The target was a MerR HTH family regulatory protein from Bacillales.

Target sequence: MRLTASKFAKLADTMARTLRHYRQLGILVPPHKNEKNHYIYVNADFKRLHEIQLLLPKHTMEFLKEAFEVLNSKNNSSLQD

Starting nanobody, numbered sequentially along the chain: QVQLQESGGGLVQPGGSLRLSCAASGSLARMFLAGWYRQAPGKQRELVAAIDSGGDAGYADSVKGRFTISRDNAKNTVYLQMNSLKPEDTAVYYCTAFELSTLSHYWGQGTQVTVSS

The two are predicted to dock like this:
């Protein structure tokens, strides 16, 4: 199974912006892109997503999100993924 | 399994400097992210600085140009150099770190920083 971020998000009952945050944080990074330079998620990424959701309490996810924001404060306000 | 221990807090006059240290037990070199929070009485915690495994640092606007986060993997220590301290910097400062391989999040017990004339 090979899915774009939007299709993977729908199947995993999550949001595409959540997947973008996980990629930017490096905790869920799919290894491949298609010929249009879109990230391609595979079956292993479902398992990893479930591990993240089970093992990371809310305060940890807030730390990761806040750390990303201060590390990238000049940029990442732009355009669609 | 990893414990973080902060040190270097204290009482300092406005305009002064302090250097906080956060020593980790065990193998710190695997920390994907580390950072410093602060919490003043009656306020929510605020992330003031973060540093990634590659050494890139980021800061809250309230401390930019005054605070510097760094890490020394050989000493298993994260530092926060705080310069030009102001009374509004008075808080308990907490070290935190995240290890990606285990999905583990660690916290220190905090160190008090008081900036008062």
């Amino acid at each position: 199974m090979r899915l774009t971020a939007s299709k993977f998000a729908k199947l995993a009952d999550t949001m595409a912006r959540t997947l973008r945050h996980y990629r930017q944080l490096g905790i869920l990074v799919p290894p491949h892109k298609n010929e249009k330079n879109h990230y391609i998620y595979v079956n292993a990424d479902f398992k990893r997503l479930h591990e993240i959701q089970l093992l990371l309490p809310k305060h940890t996810m807030e730390f990761l999100k806040e750390a990303f924001e201060v590390l990238n404060s000049k940029n990442n306000s732009s355009l669609q993924d | 399994q990893v414990q973080l221990q902060e040190s270097g807090g204290g009482l300092v006059q406005p305009g002064g400097s302090l250097r906080l240290s956060c020593a980790a037990s065990g193998s710190l070199a695997r920390m994907f992210l580390a950072g410093w929070y602060r919490q003043a009485p009656g306020k929510q915690r605020e992330l003031v600085a973060a540093i990634d495994s590659g050494g890139d640092a980021g800061y809250a606007d309230s401390v930019k140009g005054r605070f510097t986060i760094s890490r020394d993997n050989a000493k298993n220590t994260v530092y926060l150099q705080m310069n030009s301290l102001k009374p509004e910097d008075t808080a308990v400062y907490y070290c935190t770190a995240f290890e990606l391989s285990t999905l583990s999040h660690y916290w220190g017990q905090g160190t008090q920083v008081t900036v008062s004339s």

All structures and effects on binding were computed predictions, and none was measured.

## Round 1: Ala50Met and Phe98Val

Binding-wise, the Ala50Met and Phe98Val variant was predicted to be impaired, so the starting nanobody remained the parent sequence. In CDR2, Ala50 had rested on target Ala67, while Phe98 in CDR3 had covered target Leu56, Thr60, Phe63 and Leu64. The variant could not be placed reliably. Valine may have underfilled that largely hydrophobic patch, or methionine may have crowded Ala67.

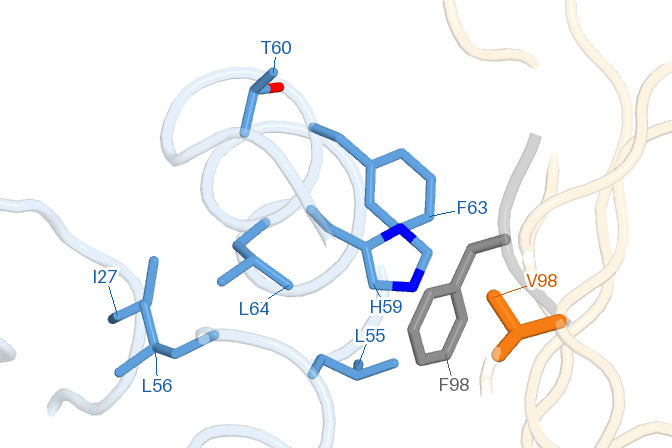
Phe98Val, with the old side chain in gray, the new one in orange and target residues including Leu56, Phe63 and Leu64 in blue. Only one of the repeated predictions is pictured each time, with dashes for its possible hydrogen bonds; a bond that most other predictions lack is treated as absent in the text.

## Round 2: Phe32Met

The sequence containing Phe32Met was predicted to bind the target with essentially unchanged tightness and was not kept. Both side chains at this CDR1 position lay against target Leu25, suggesting that the contact did not need an aromatic ring.

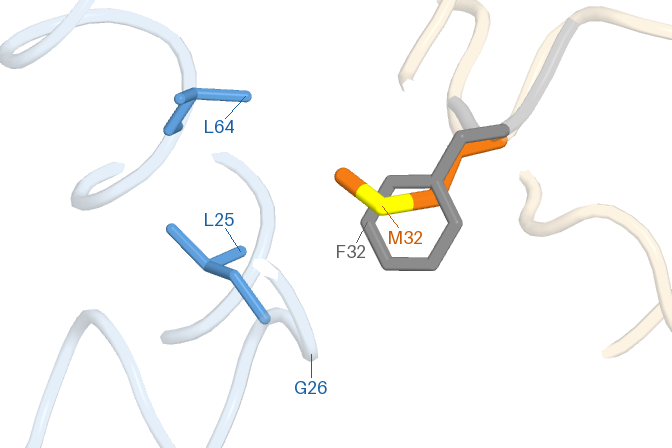
Phe32Met beside target Leu25, Gly26 and Leu64.

## Round 3: Leu33Arg

Had Leu33Arg gone ahead, the parent sequence would have been by far the better predicted binder. Leu33 in CDR1 had nestled against target Phe63 and Ala67, and the arginine variant gave no dependable binding mode. Burying a charge against these nonpolar side chains was probably costly.

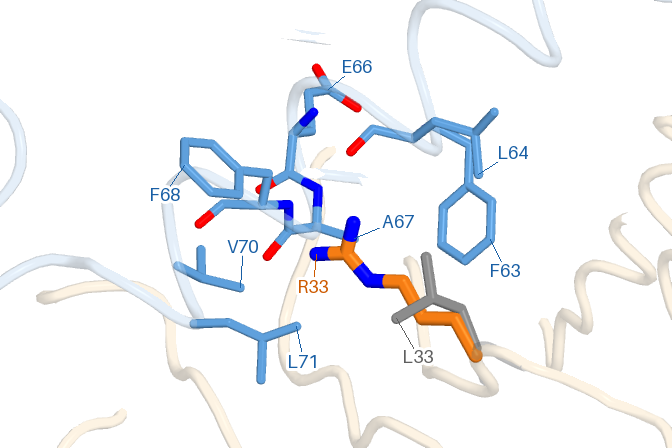
Leu33Arg, overlaid on the parent pose, with target Phe63, Glu66 and Ala67.

## Round 4: Leu33Phe and Gly58Phe

As far as predicted binding went, Leu33Phe with Gly58Phe was highly detrimental, and the pair was dropped. Binder Leu33 had fitted against target Phe63 and Ala67, and Gly58 in CDR2 had grazed target Val70 and Leu71. The variant's position on the target was uncertain. Although hydrophobic like these surfaces, either ring may have been too large for the space available.

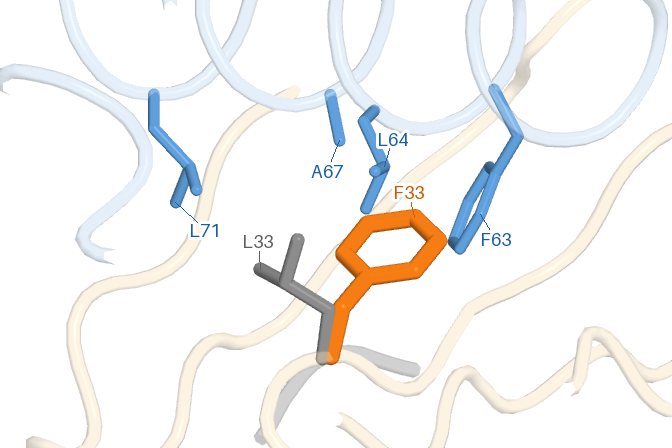
Leu33Phe, overlaid on the parent pose, with target Phe63, Ala67 and Leu71.

## Round 5: Leu33Trp and Phe98Arg

With Leu33Trp and Phe98Arg in place, the binder was predicted to underperform the parent sequence by a wide margin, and neither was retained. Both original residues had leaned on target Phe63, whereas their replacements could not be located with confidence. Excess bulk at binder position 33 and a charge at position 98 were both plausible causes.

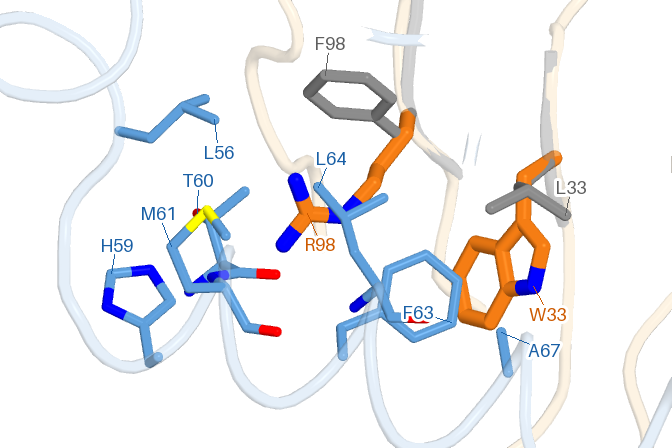
Phe98Arg and Leu33Trp, overlaid on the parent pose, with target Leu56, Phe63, Leu64 and Ala67.

## Round 6: Asp56Glu

Binding-wise, the Asp56Glu variant was about unchanged in the prediction and was set aside. Asp56 in CDR2 had only brushed target Leu71, while the longer glutamate formed a salt bridge with target Lys74. The backbone of binder Leu100 also gained a hydrogen bond to target Arg48, and binder Leu103 settled against target Arg48 and Glu51. These additions brought no clear advantage, perhaps because exposed polar interactions compete with water.

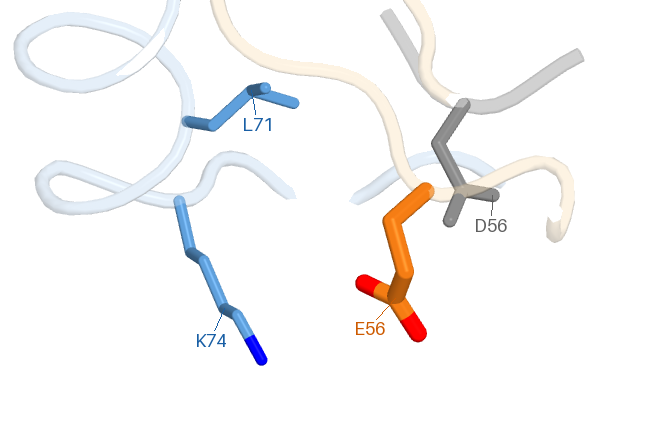
Asp56Glu with target Leu71 and Lys74.

## Round 7: Leu103Trp

The sequence containing Leu103Trp was predicted to bind more loosely and was discarded. Leu103 in CDR3 had made only glancing contact with target Arg48, Ile52 and Leu56. Tryptophan yielded no reliable complex, possibly because its large, rigid ring was hard to accommodate there.

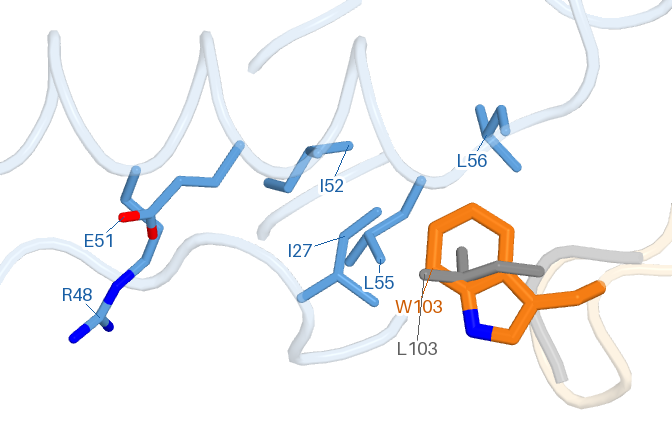
Leu103Trp near target Arg48, Ile52 and Leu56.

## Round 8: Gly35Val

Had Gly35Val been adopted, the parent sequence would have been the better binder, according to the prediction. Gly35 in CDR1 had been just within reach of target Phe63, and with valine the binding mode became uncertain. A branched side chain may have taken up room needed by the target's ring.

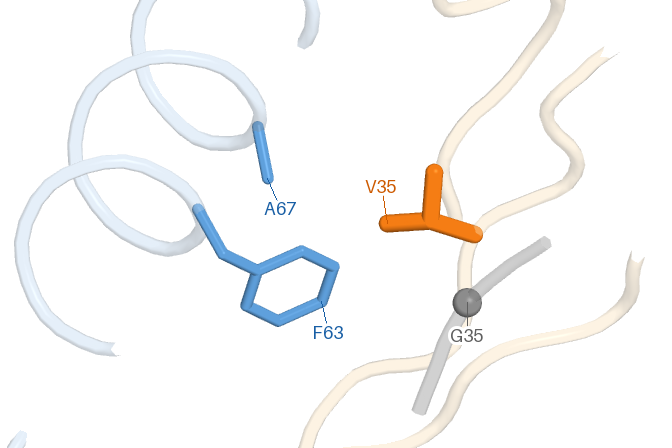
Gly35Val beside target Phe63 and Ala67.

## Round 9: Ala34Pro and Leu103Ala

For predicted binding, Ala34Pro with Leu103Ala was strongly detrimental and was not carried forward. Ala34 in CDR1 had lightly touched target Phe63, and binder Leu103 had skimmed target Arg48, Ile52 and Leu56. No trustworthy arrangement emerged for the variant. Proline may have distorted the backbone next to binder Leu33, or alanine may have removed useful hydrophobic surface.

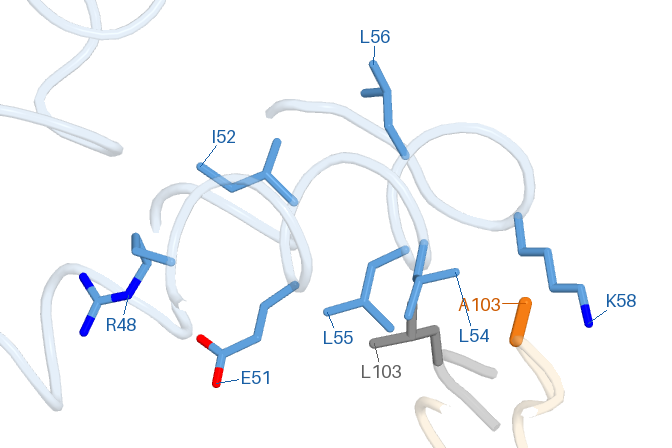
Leu103Ala near target Arg48, Ile52, Leu55 and Leu56.

## Round 10: Tyr59Gln

With Tyr59Gln in place, the binder was predicted to roughly match the parent sequence, which was retained. Tyr59 in CDR2 had marginal contact with target Val70, as did glutamine with Val70 and Ser73, consistent with a peripheral position. New contacts from binder Ala50 to target Leu71 and from binder Leu103 to target Leu56 made no evident difference.

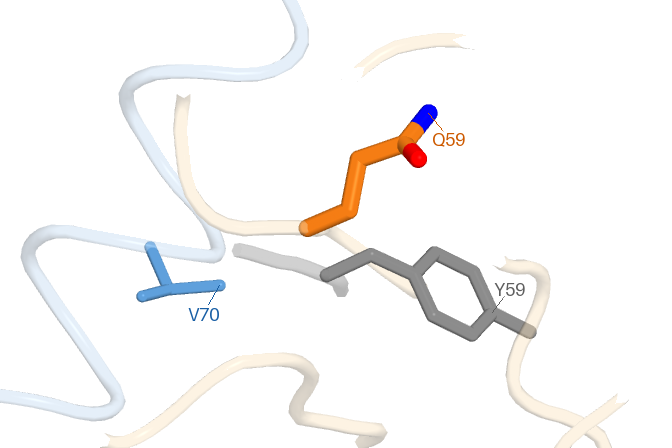
Tyr59Gln beside target Val70.

## Round 11: Ala34Val and Leu100Asn

Binding-wise, the Ala34Val and Leu100Asn variant was predicted to be greatly improved, and it became the parent sequence. In CDR3, the nonpolar contact of Leu100 with target Ile27 gave way to a hydrogen bond from Asn100 to the backbone of target Leu25. Binder Val34, like alanine, only grazed target Phe63. Its neighbors, however, gained contacts: Phe32 with target Gln24 and Phe68, and Leu33 with target Leu25. This suggested that CDR1 was better seated, although neither substitution could be credited alone.

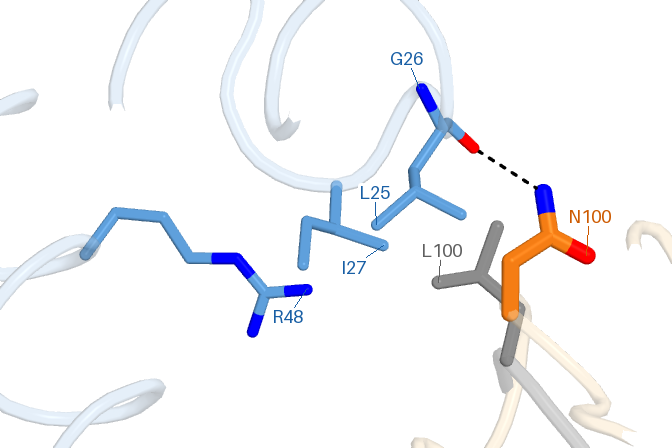
Leu100Asn with target Leu25, Gly26, Ile27 and Arg48.

## Round 12: Asp56Val

The sequence containing Asp56Val was predicted to bind about as tightly as the new parent sequence and was not adopted. Like aspartate, valine scarcely reached target Leu71, suggesting that charge mattered little here. Contacts from binder Phe32 to target Gln24 and from binder Leu33 to target Leu25 disappeared without a clear penalty.

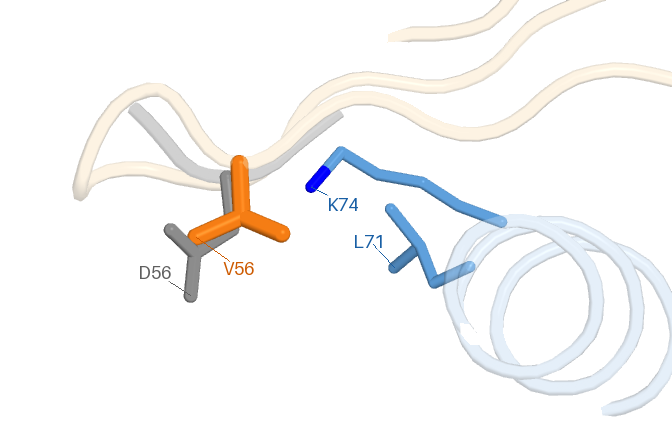
Asp56Val with target Leu71 and Lys74.

## Round 13: Phe98Glu

Had Phe98Glu gone ahead, the parent sequence would have been much the stronger predicted binder. Binder Phe98 by then spanned target Leu25, Leu56, Thr60, Phe63 and Leu64, and the glutamate variant had no convincing placement. A carboxylate would probably have had to shed water in this patch with no opposite charge to compensate.

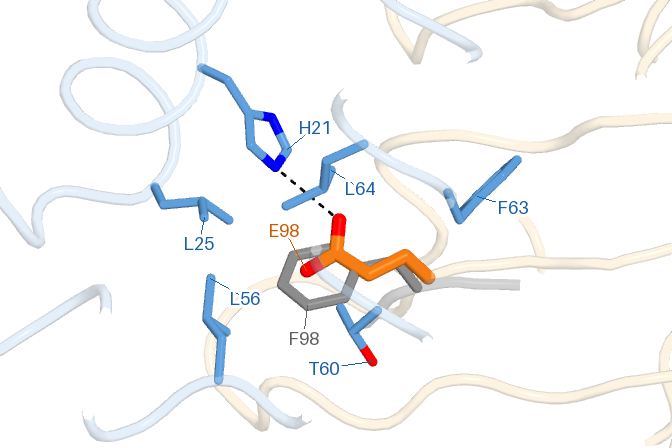
Phe98Glu among target Leu25, Leu56, Phe63 and Leu64.

## Round 14: Asn100Gln

As far as predicted binding went, Asn100Gln was detrimental, and asparagine stayed. The hydrogen bond to the backbone of target Leu25 was lost, and glutamine only skimmed target Leu25, Gly26 and Ile27. Since both residues carry an amide, the extra length presumably fitted this site less well.

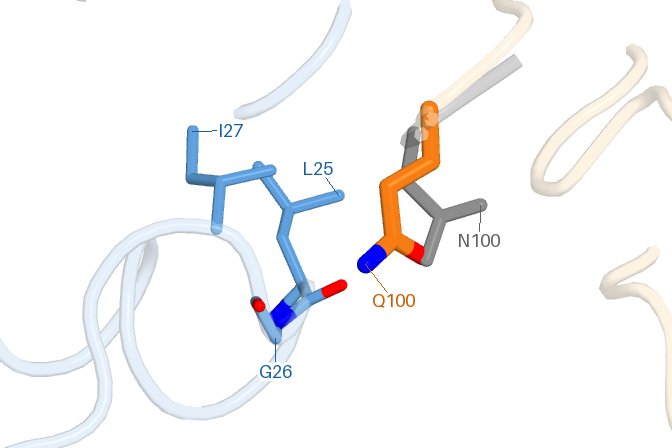
Asn100Gln beside target Leu25, Gly26 and Ile27.

## Round 15: Phe98Tyr

With Phe98Tyr in place, the binder was predicted to fall far short of the parent sequence, so phenylalanine was kept. Tyrosine still met target Thr60, Phe63 and Leu64 but no longer lay against Leu25 or Leu56. Binder Phe32 also lost its contact with target Gln24, and binder Leu33 and Asn100 lost their respective packing and hydrogen bond with target Leu25. The added hydroxyl was probably unwelcome among the leucines and may have shifted the surrounding loops.

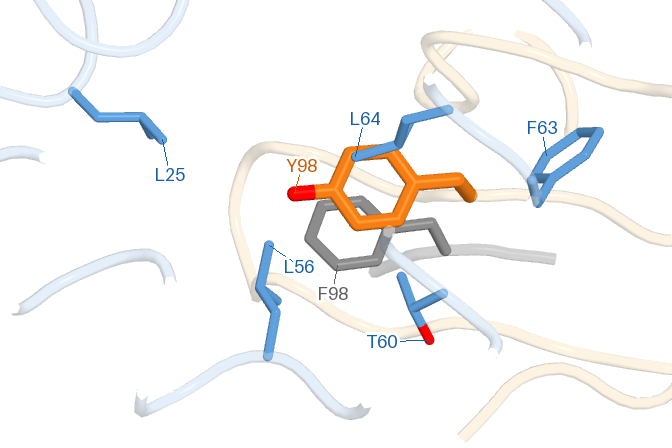
Phe98Tyr among target Leu25, Leu56, Thr60, Phe63 and Leu64.

## Round 16: Phe32Gly

Binding-wise, the Phe32Gly variant was predicted to be improved, and it became the parent sequence. The ring had contacted target Gln24, Leu25 and Phe68, whereas glycine hardly reached Leu25. Binder Leu33, however, gained a contact with target Leu64. Less bulk or greater backbone freedom may have let it settle deeper, outweighing the lost contacts.

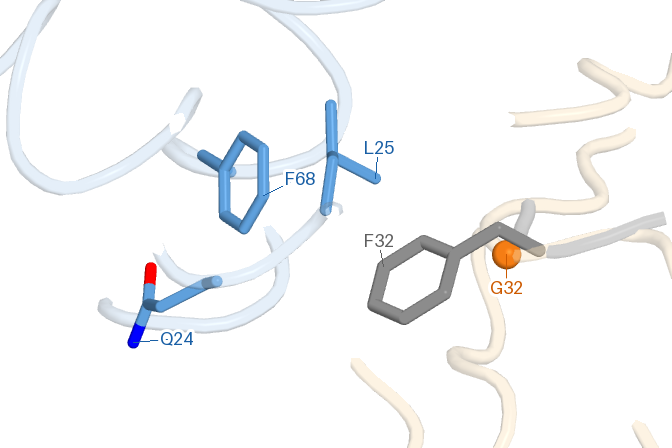
Phe32Gly with target Gln24, Leu25 and Phe68.

## Round 17: Tyr59Asn and Asn100Pro

The sequence containing Tyr59Asn and Asn100Pro was predicted to bind more tightly, and both substitutions were carried forward. Binder position 59 remained in faint contact with target Val70. Binder Pro100 rested on target Leu25, as asparagine had, but without the hydrogen bond, which was evidently dispensable. Proline may have stiffened CDR3 in a suitable shape, although its effect was not separated from that of Tyr59Asn.

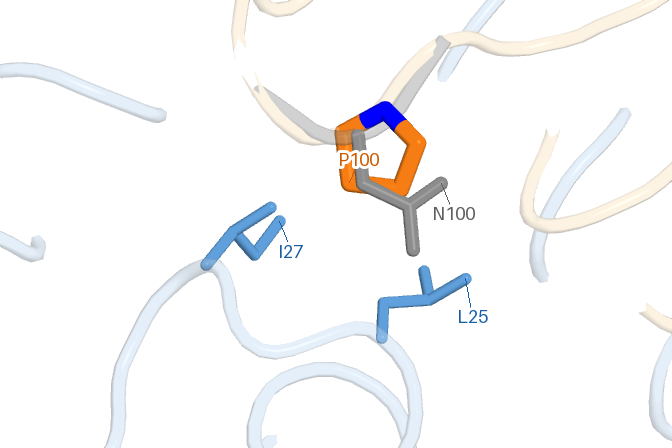
Asn100Pro beside target Leu25 and Ile27.

## Round 18: Leu33Thr and Pro100Met

Had Leu33Thr and Pro100Met been accepted, the parent sequence would have been the far better predicted binder. Binder Leu33 had come to engage target Leu25, Phe63, Leu64, Ala67 and Phe68, with binder Pro100 also against Leu25. The variant could not be positioned reliably. The smaller, polar threonine may have left that hydrophobic surface poorly covered, and methionine may have loosened CDR3.

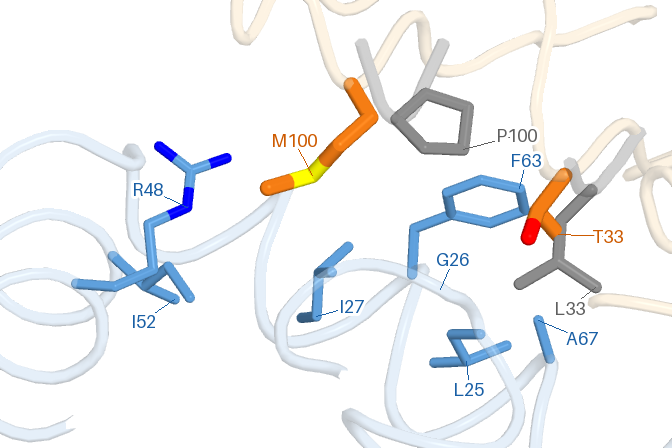
Leu33Thr and Pro100Met with target Leu25, Ile27, Phe63 and Ala67.

## Resulting design and target preferences

The best design overall came from round 17: QVQLQESGGGLVQPGGSLRLSCAASGSLARMGLVGWYRQAPGKQRELVAAIDSGGDAGNADSVKGRFTISRDNAKNTVYLQMNSLKPEDTAVYYCTAFEPSTLSHYWGQGTQVTVSS

It carried Phe32Gly, Ala34Val, Tyr59Asn and Leu100Pro, had a confidently modelled interface and was predicted to bind far better than the starting nanobody.

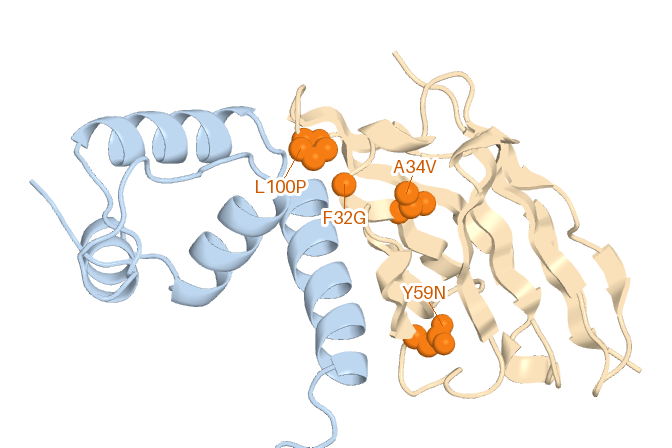
The final complex, with the target in pale blue, the binder in pale orange and side chains that differ from the start as orange spheres.

The predictions favored a close hydrophobic fit to the target helix bearing Phe63, Leu64 and Ala67, extended toward Leu25 and Leu56. Binder Leu33 and Phe98 formed the core of this interface. Around them, framework Tyr37 and Leu47 and CDR3 Thr96 and His105 all contacted target Phe63, with hydrogen bonds from Tyr37 to target Glu66 and from His105 to target Thr60; these binder residues were never varied. Binder Ala50 met target Ala67 and Leu71, and binder Leu103 met target Ile27, Leu55 and Leu56.

On the binder, the predictions favored leucine at 33, phenylalanine at 98 and glycine at 32 and 35. Valine at 34 and a compact proline or asparagine at 100 were also favored, though each arrived as part of a pair. Positions 56 and 59 were tolerant. The predictions argued against charged, polar or differently sized residues at 33 and 98, even an added hydroxyl at 98, and against extra bulk at 35 and 103.